# Editing a minibinder against POP5

The target was ribonuclease P/MRP protein subunit POP5 from Schizosaccharomyces.

Target sequence: MVRFKSRYLLFEVLYPEAKEFFDYPTIPSDSSITTSSLSKIIRTMVAENFGDVGIGKVASSLTVKYFSPNTSTGILRVSRQHFRLAWAALVLIRELYGKPVIIRVVRVSGTIKKAELAAIERNKSEIHNISLMDEPIEV

Starting minibinder sequence: DRRERIRRMMRELLALFRSLPGDPSDPDYRRFRILMRRVKRIMREGGNYPEAFELLREAAAVLKRMLLEELEQ

Predicted starting complex, target first:
Amino acid sequence: MVRFKSRYLLFEVLYPEAKEFFDYPTIPSDSSITTSSLSKIIRTMVAENFGDVGIGKVASSLTVKYFSPNTSTGILRVSRQHFRLAWAALVLIRELYGKPVIIRVVRVSGTIKKAELAAIERNKSEIHNISLMDEPIEV
Amino acid sequence: DRRERIRRMMRELLALFRSLPGDPSDPDYRRFRILMRRVKRIMREGGNYPEAFELLREAAAVLKRMLLEELEQ
């Protein structure tokens, strides 16, 4: 029985300067972008826009669980109670590593498994590994 | 293309807005809807894309204010 409730935000990074902007959000990101660097950027955006109170509500729970630079797709875990702060932080990010971006929240789900399935549905050219037995419920 | 950038930003702001409790008596709720209607009108008629970006910036500020107000409760 799960006592802690999380939300998983499936997000895509769009690059509006790219020629394929209209077709697909599959334009690769810089390979140096990591789950750790994204988590830090998102926390900074929360602090800048919502102050100490806002970051205090999410800091312990907010973690990028997954990011693929090749597909510019990631999964952000955050508390159920305050996930909209993290959502707003994603929408408010204007650039990553010097490139203009638009970050799209594709799906909000209660489990990482549902977020992973949504990512597969969005990936029109490749199948990502889905672990049907891998259902990380963290407390 | 500035038109597609506007469309994408509208979509993201609307998605976030729809996730909030919809209280029609809230002035910020009404203001956001007015701003988005004006952006939609510009997109339908074409032309004044700098105004559309400015309206989107204002709409984002309204959403931020609504979320800050939730934190104070």

Every structure and outcome below reflects how a computer model saw the interface, and none was measured in a lab.

## L67H

With L67H, computed binding went down sharply from that of the starting design. L67, in the binder's third helix, had rested against target F50 and R84, whereas the histidine variant could not be placed on the target with confidence. A polar ring was probably a poor substitute for leucine against a phenylalanine and the hydrocarbon stem of an arginine. The edit was dropped.

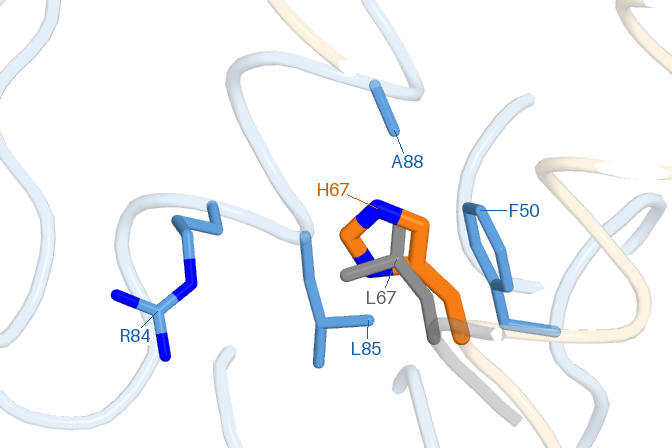
L67H is shown near target F50, R84, L85 and A88, with the old side chain in gray, the new one in orange and target residues in blue. These views use one predicted model apiece and draw its polar contacts as dashes; only those that persist from model to model count as bonds in the text.

## D1H

D1H ranked better and became the parent sequence. The aspartate at the binder's N-terminus had made no lasting contact, but histidine formed a hydrogen bond to the backbone of target P16. Elsewhere, binder R5 gained a salt bridge with target E17, and binder M9 and K64 met target R94 and L92, respectively. Both the new bond and the removal of a negative charge near the acidic E17 may have helped.

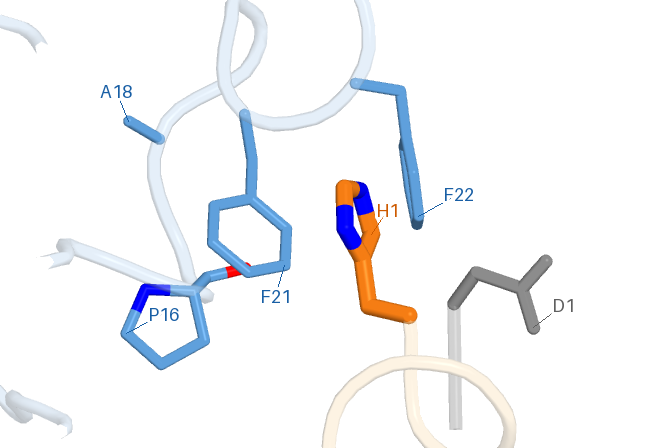
D1H is shown with target P16, A18, F21 and F22.

## E12D

The E12D variant was predicted to bind far more weakly than the parent sequence. From the binder's first helix, E12 had lain against target V91 and R104 and hydrogen-bonded to the backbone of V105. With aspartate, no reliable binding arrangement emerged. The edit kept the charge but removed a methylene group, which suggested that reach mattered here. E12 was retained.

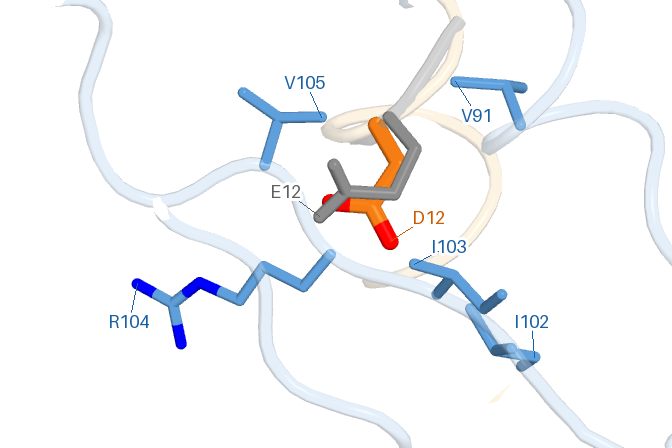
E12D is overlaid on the earlier design's pose, near target V91, R104 and V105.

## L67K

L67K ranked far worse and was discarded. The model could not settle on a complex once lysine replaced the leucine that had touched target F50 and R84. Lysine has a long hydrocarbon stem, but its positive tip would be costly to bury and could be repelled by R84. Like histidine, it brought polarity to a site that seemed to favor a nonpolar group.

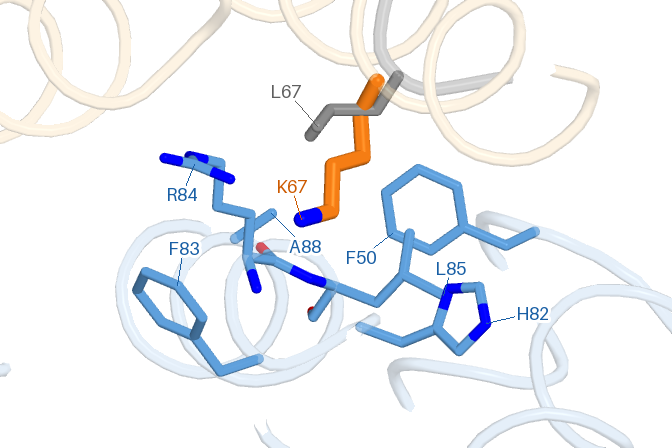
L67K is overlaid on the earlier design's pose, near target F50, R84, L85 and A88.

## R31E

Computed binding was essentially unchanged by R31E, so the parent sequence stayed as it was. Neither residue at this position in the binder's second helix engaged the target consistently, which probably explained why a charge reversal mattered so little. Around target R94, the contact with binder M9 disappeared and the like-charged binder R57 came close, with no evident net effect.

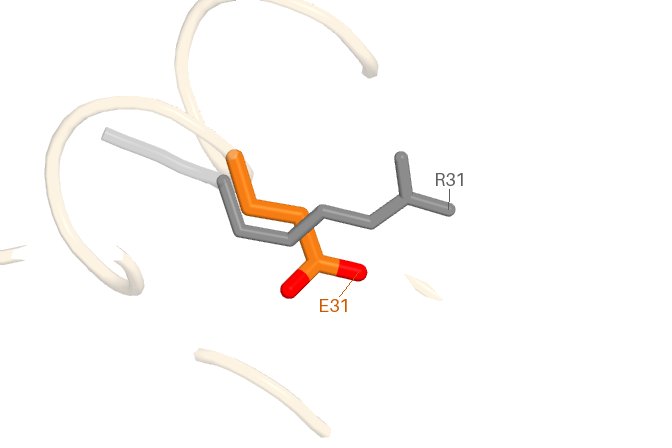
R31E is shown with no target residue close enough to be drawn.

## R8A

R8A was predicted to bind more tightly and was carried forward alongside D1H. In the first helix, R8 had touched target L14, but it had also held a positive charge near target R104. Alanine removed that pairing and settled against target I102, as did the neighboring binder M9. Relief of repulsion and a close nonpolar fit plausibly outweighed the loss of the long side chain's packing.

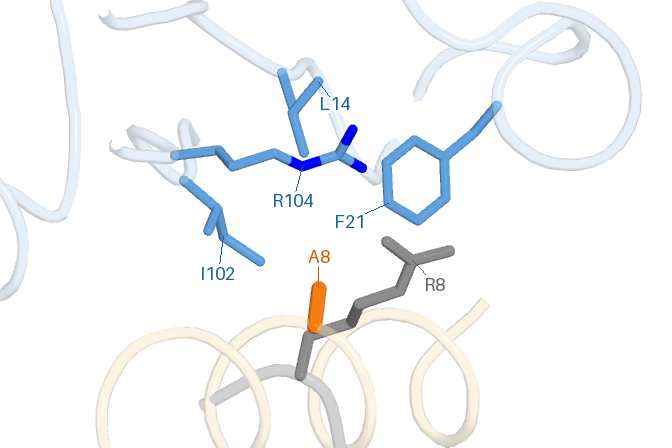
R8A is shown with target L14, F21, I102 and R104.

## R18V

The R18V variant ranked about level with the parent sequence and was not kept. Neither arginine nor valine held a stable target contact from this position in the first helix. Nearby, binder L20 came to rest on target R84, but that addition brought no clear predicted benefit.

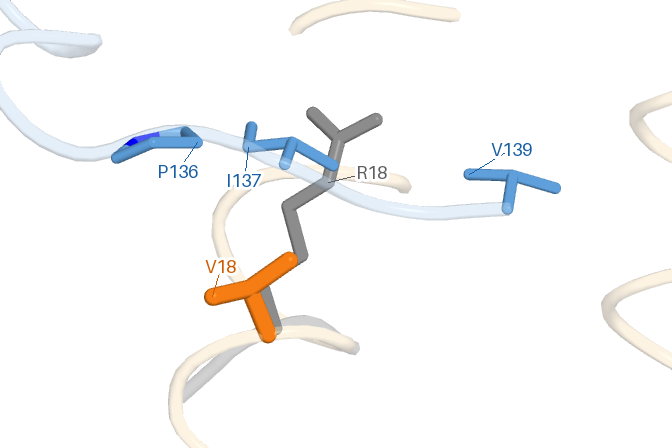
R18V is shown with target P136, I137 and V139.

## L67Y

L67Y sent computed binding far down, and leucine stayed. The contacts of binder L67 with target F50 and R84 gave way to a complex too uncertain to interpret. An aromatic ring might seem a natural partner for F50, but tyrosine is bulkier than leucine and carries a hydroxyl. Together, histidine, lysine and tyrosine pointed to a site suited to a moderately sized, fully nonpolar side chain.

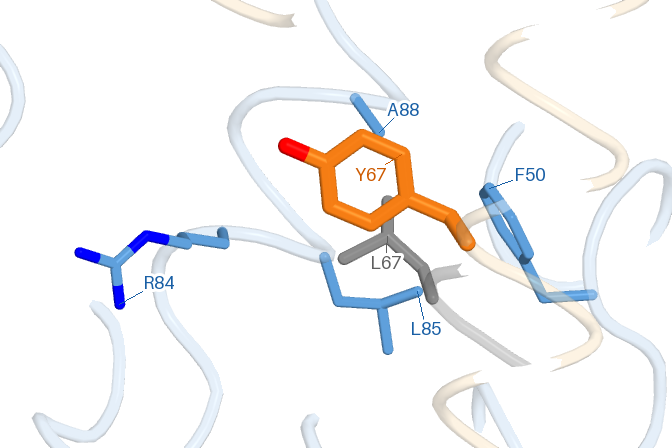
L67Y is shown with target F50, R84, L85 and A88.

## A60P

A60P ranked much worse and was rejected. A60, in the third helix, had only grazed target L92. Proline pressed against both V91 and L92, but the binder shifted. Binder R2, R5 and E12 found new partners in target F22, Y24 and W87, respectively, while binder R5 left target P16 and binder A8 left target I102.

Proline lacks the backbone NH needed for helical hydrogen bonding, so it may have distorted the helix. Neither the new contacts nor the separation of binder R11 from the like-charged target R104 made up for the change.

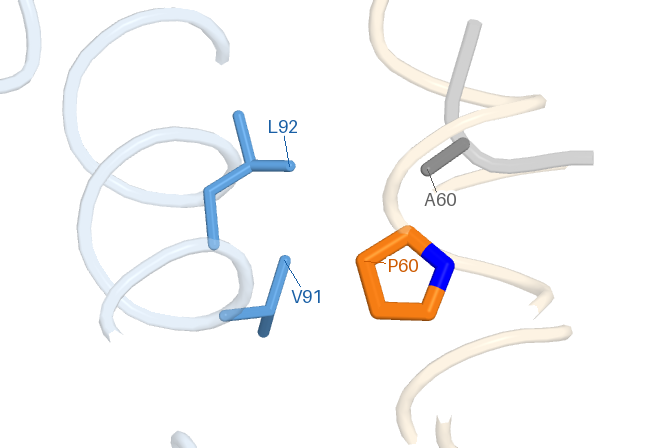
A60P is shown with target V91 and L92.

## K64F

The K64F variant was predicted to bind much more weakly and was set aside. K64, in the third helix, had done two jobs, lying along target N49 and F50 and donating a hydrogen bond to N49. With phenylalanine, the binder's position became uncertain. The rigid ring could not supply that bond and may also have fitted poorly where a flexible chain had been.

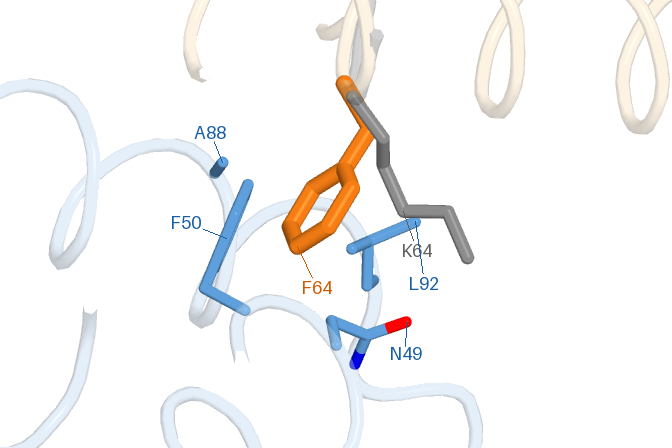
K64F is overlaid on the earlier design's pose, near target N49, F50, A88 and L92.

## H1Y+L16F

Together, H1Y+L16F ranked far worse, and neither edit was kept. H1 only brushed target P16, E17 and A18 in this parent sequence, and tyrosine stayed similarly peripheral. In the first helix, phenylalanine kept the contacts of L16 with target W87 and A88 and added R84. Binder L67 also reached target L85.

However, binder E12 lost its packing on target V91, and binder S19 lost a hydrogen bond to target R84. The larger ring may have crowded its neighbors, though the effects of the two edits could not be separated.

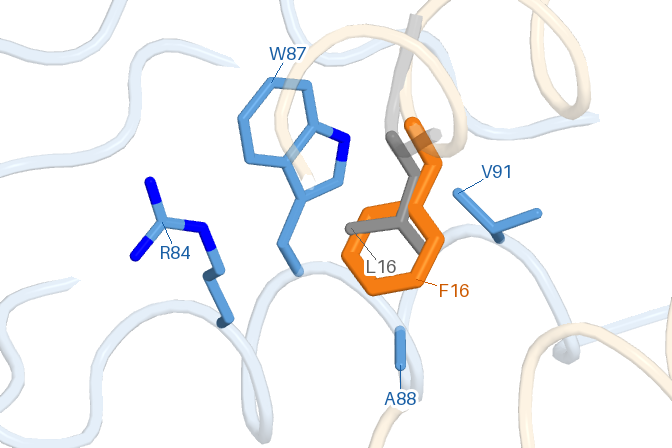
L16F is shown with target R84, W87, A88 and V91.

## H1W+R5M

Computed binding went down with H1W+R5M, leaving the parent sequence in place. Tryptophan did not maintain even the light touch of H1 on the target's P16–A18 loop. In the first helix, methionine lay against target I102, whereas R5 had lain against P16. A weaker hold on that loop was a plausible cause, but either edit could have been responsible.

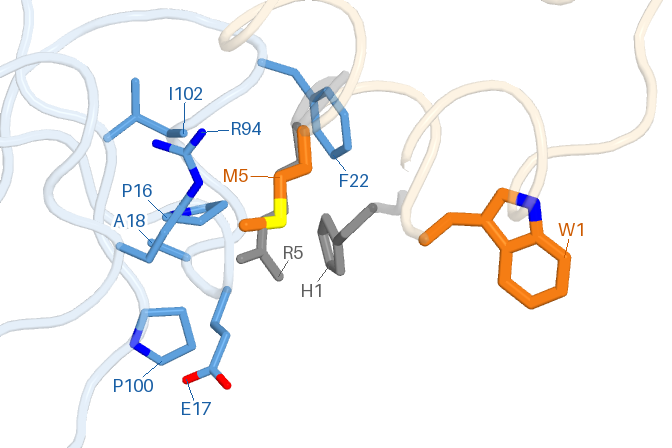
H1W+R5M is shown with target P16, E17, A18, F22 and I102.

## E12D on the D1H+R8A parent sequence

In this background, E12D ranked worse and was not adopted. E12 had packed against target V91 and R104, with a salt bridge to R104 and a hydrogen bond to the V105 backbone. Aspartate kept that hydrogen bond, touched R104 and V105, and added a hydrogen bond to W87, but it lost V91 and the salt bridge.

The binder also moved. Its A15 met target W87 and its L16 and S19 packed against target R84, while its A8 left I102 and S19 left W87. The shorter side chain apparently reached V105 only at the expense of the surrounding fit.

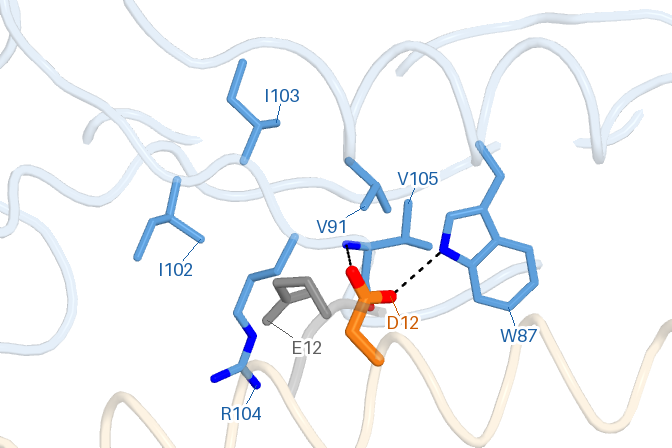
E12D is shown with target W87, V91, R104 and V105.

## E4R+A15G

E4R+A15G was predicted to bind more tightly, and both edits in the first helix joined the parent sequence. Arginine lay against target F21 and F22, as glutamate had, and glycine only skimmed target W87, as alanine had. The contacts therefore did not explain the gain. Arginine can interact favorably with aromatic rings, and glycine might have left more room for W87, but neither edit was tested alone.

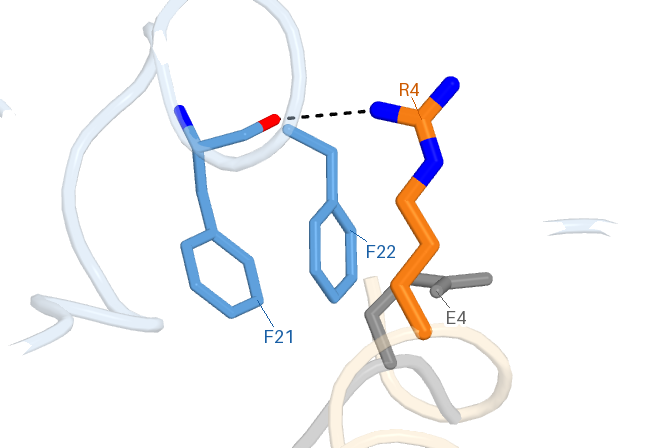
E4R is shown with target F21 and F22.

## E12D on the D1H+E4R+R8A+A15G parent sequence

E12D lowered computed binding here too, so glutamate remained. Aspartate preserved the packing on target R104 and the hydrogen bond to the V105 backbone, and it bonded to W87. Yet the contact with V91 was lost, and binder A8 again separated from target I102. The repeated pattern suggested that glutamate's extra length let the helix satisfy its polar and nonpolar partners at once.

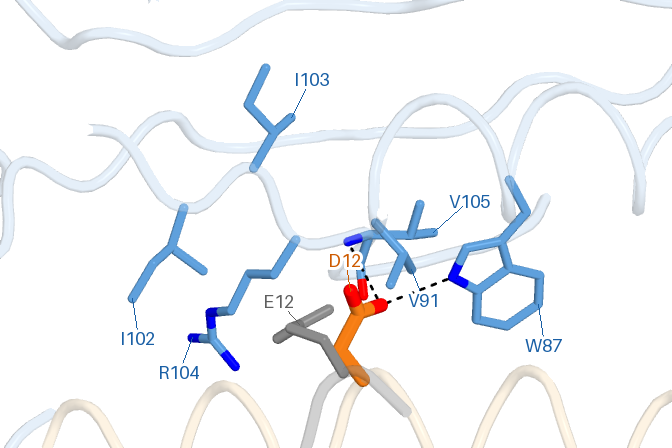
E12D is shown with target W87, V91, I102, R104 and V105.

## K64L

K64L ranked far below the parent sequence and was dropped. Lysine had hydrogen-bonded to target N49 while lying against N49 and F50, and the leucine variant yielded no trustworthy placement. Since both leucine and phenylalanine fared badly, hydrophobic packing alone seemed insufficient here. Lysine's slender reach, its charged tip or both were probably needed.

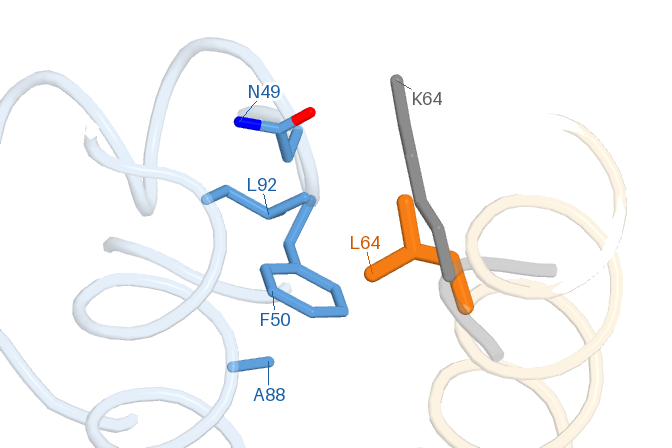
K64L is overlaid on the earlier design's pose, near target N49, F50, A88 and L92.

## R2Q

R2Q left computed binding about where it had been, and the edit was not carried forward. At the start of the first helix, neither arginine nor glutamine made a persistent target contact. As at binder positions 18 and 31, changing a side chain that was not engaging the target had little effect.

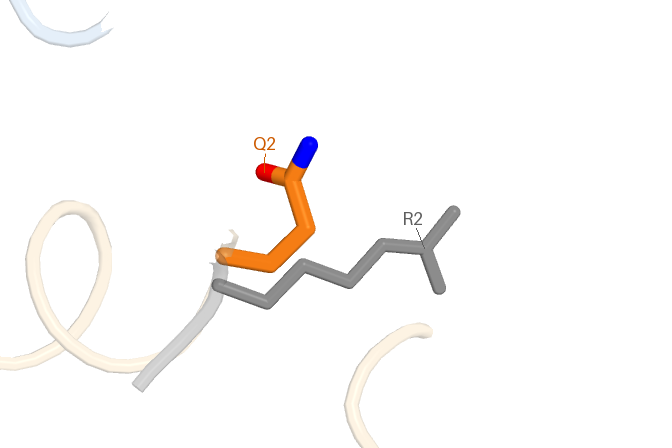
R2Q is shown without target residues, as none was near enough to draw.

## L20N

The L20N variant was predicted to bind far more weakly and was rejected. L20, in the loop after the first helix, had made only glancing contact with target R84. Asparagine packed against R84 and binder R11 met target R104, while binder M9 lost target I102. These changes did not readily account for so large a drop. Leucine may have supported the binder's own fold in a way that polar asparagine could not.

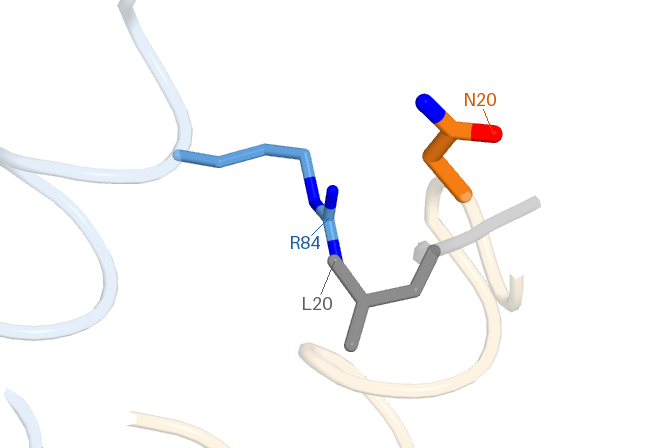
L20N is shown with target R84.

## The final design

The best design carried D1H+E4R+R8A+A15G. It ranked far better than the starting design, and its interface was predicted with confidence.

Final sequence: HRRRRIRAMMRELLGLFRSLPGDPSDPDYRRFRILMRRVKRIMREGGNYPEAFELLREAAAVLKRMLLEELEQ

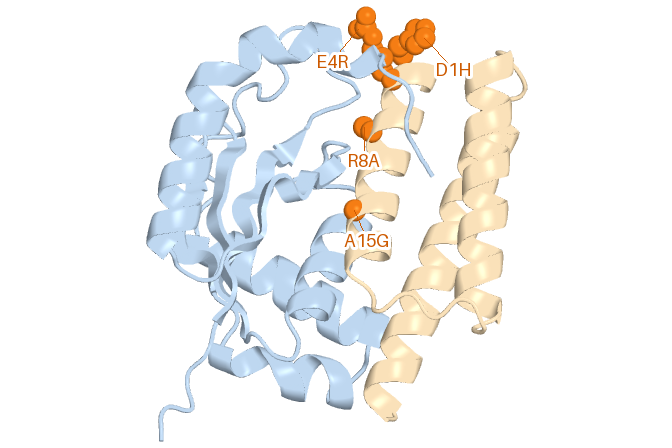
The whole final complex is shown with the target in pale blue, the binder in pale orange and the side chains that differ from the start as orange spheres.

## What POP5 wants from a binder

Along the binder's first helix, the predictions favor glutamate at position 12, long enough to lie against target V91 and R104 while bonding to the V105 backbone. They favor a small nonpolar residue at position 8, which joins binder M9 on target I102 and avoids a positive charge beside R104. Binder L16 and S19 cover the target's R84, W87 and A88. Near the N-terminus, the favored choices are histidine over aspartate at position 1, R5 beside target P16 and E17, and R4 against target F21 and F22, although R4 is supported only in combination with G15.

On the third helix, the predictions favor lysine at position 64 for both packing and a hydrogen bond to target N49, and leucine at 67 against target F50 and R84. Binder L68 and L71 complete the nonpolar cover of F50. In the final model, the target's M133–V139 tail also meets binder R7, M10, R11, R18, M36, R37 and K40, but the value of those contacts was not established.

The predictions argue against aspartate at binder position 12, polar or bulky residues at 67, purely hydrophobic replacements at 64, proline at 60 and asparagine at 20. Larger aromatics at 1 and 16 and methionine at 5 are suspect, but were tried only in pairs. Positions 2, 18 and 31 tolerated the edits tried. Overall, the predictions favor side chains that match their site in length and charge, and an added contact is no guarantee of a better design.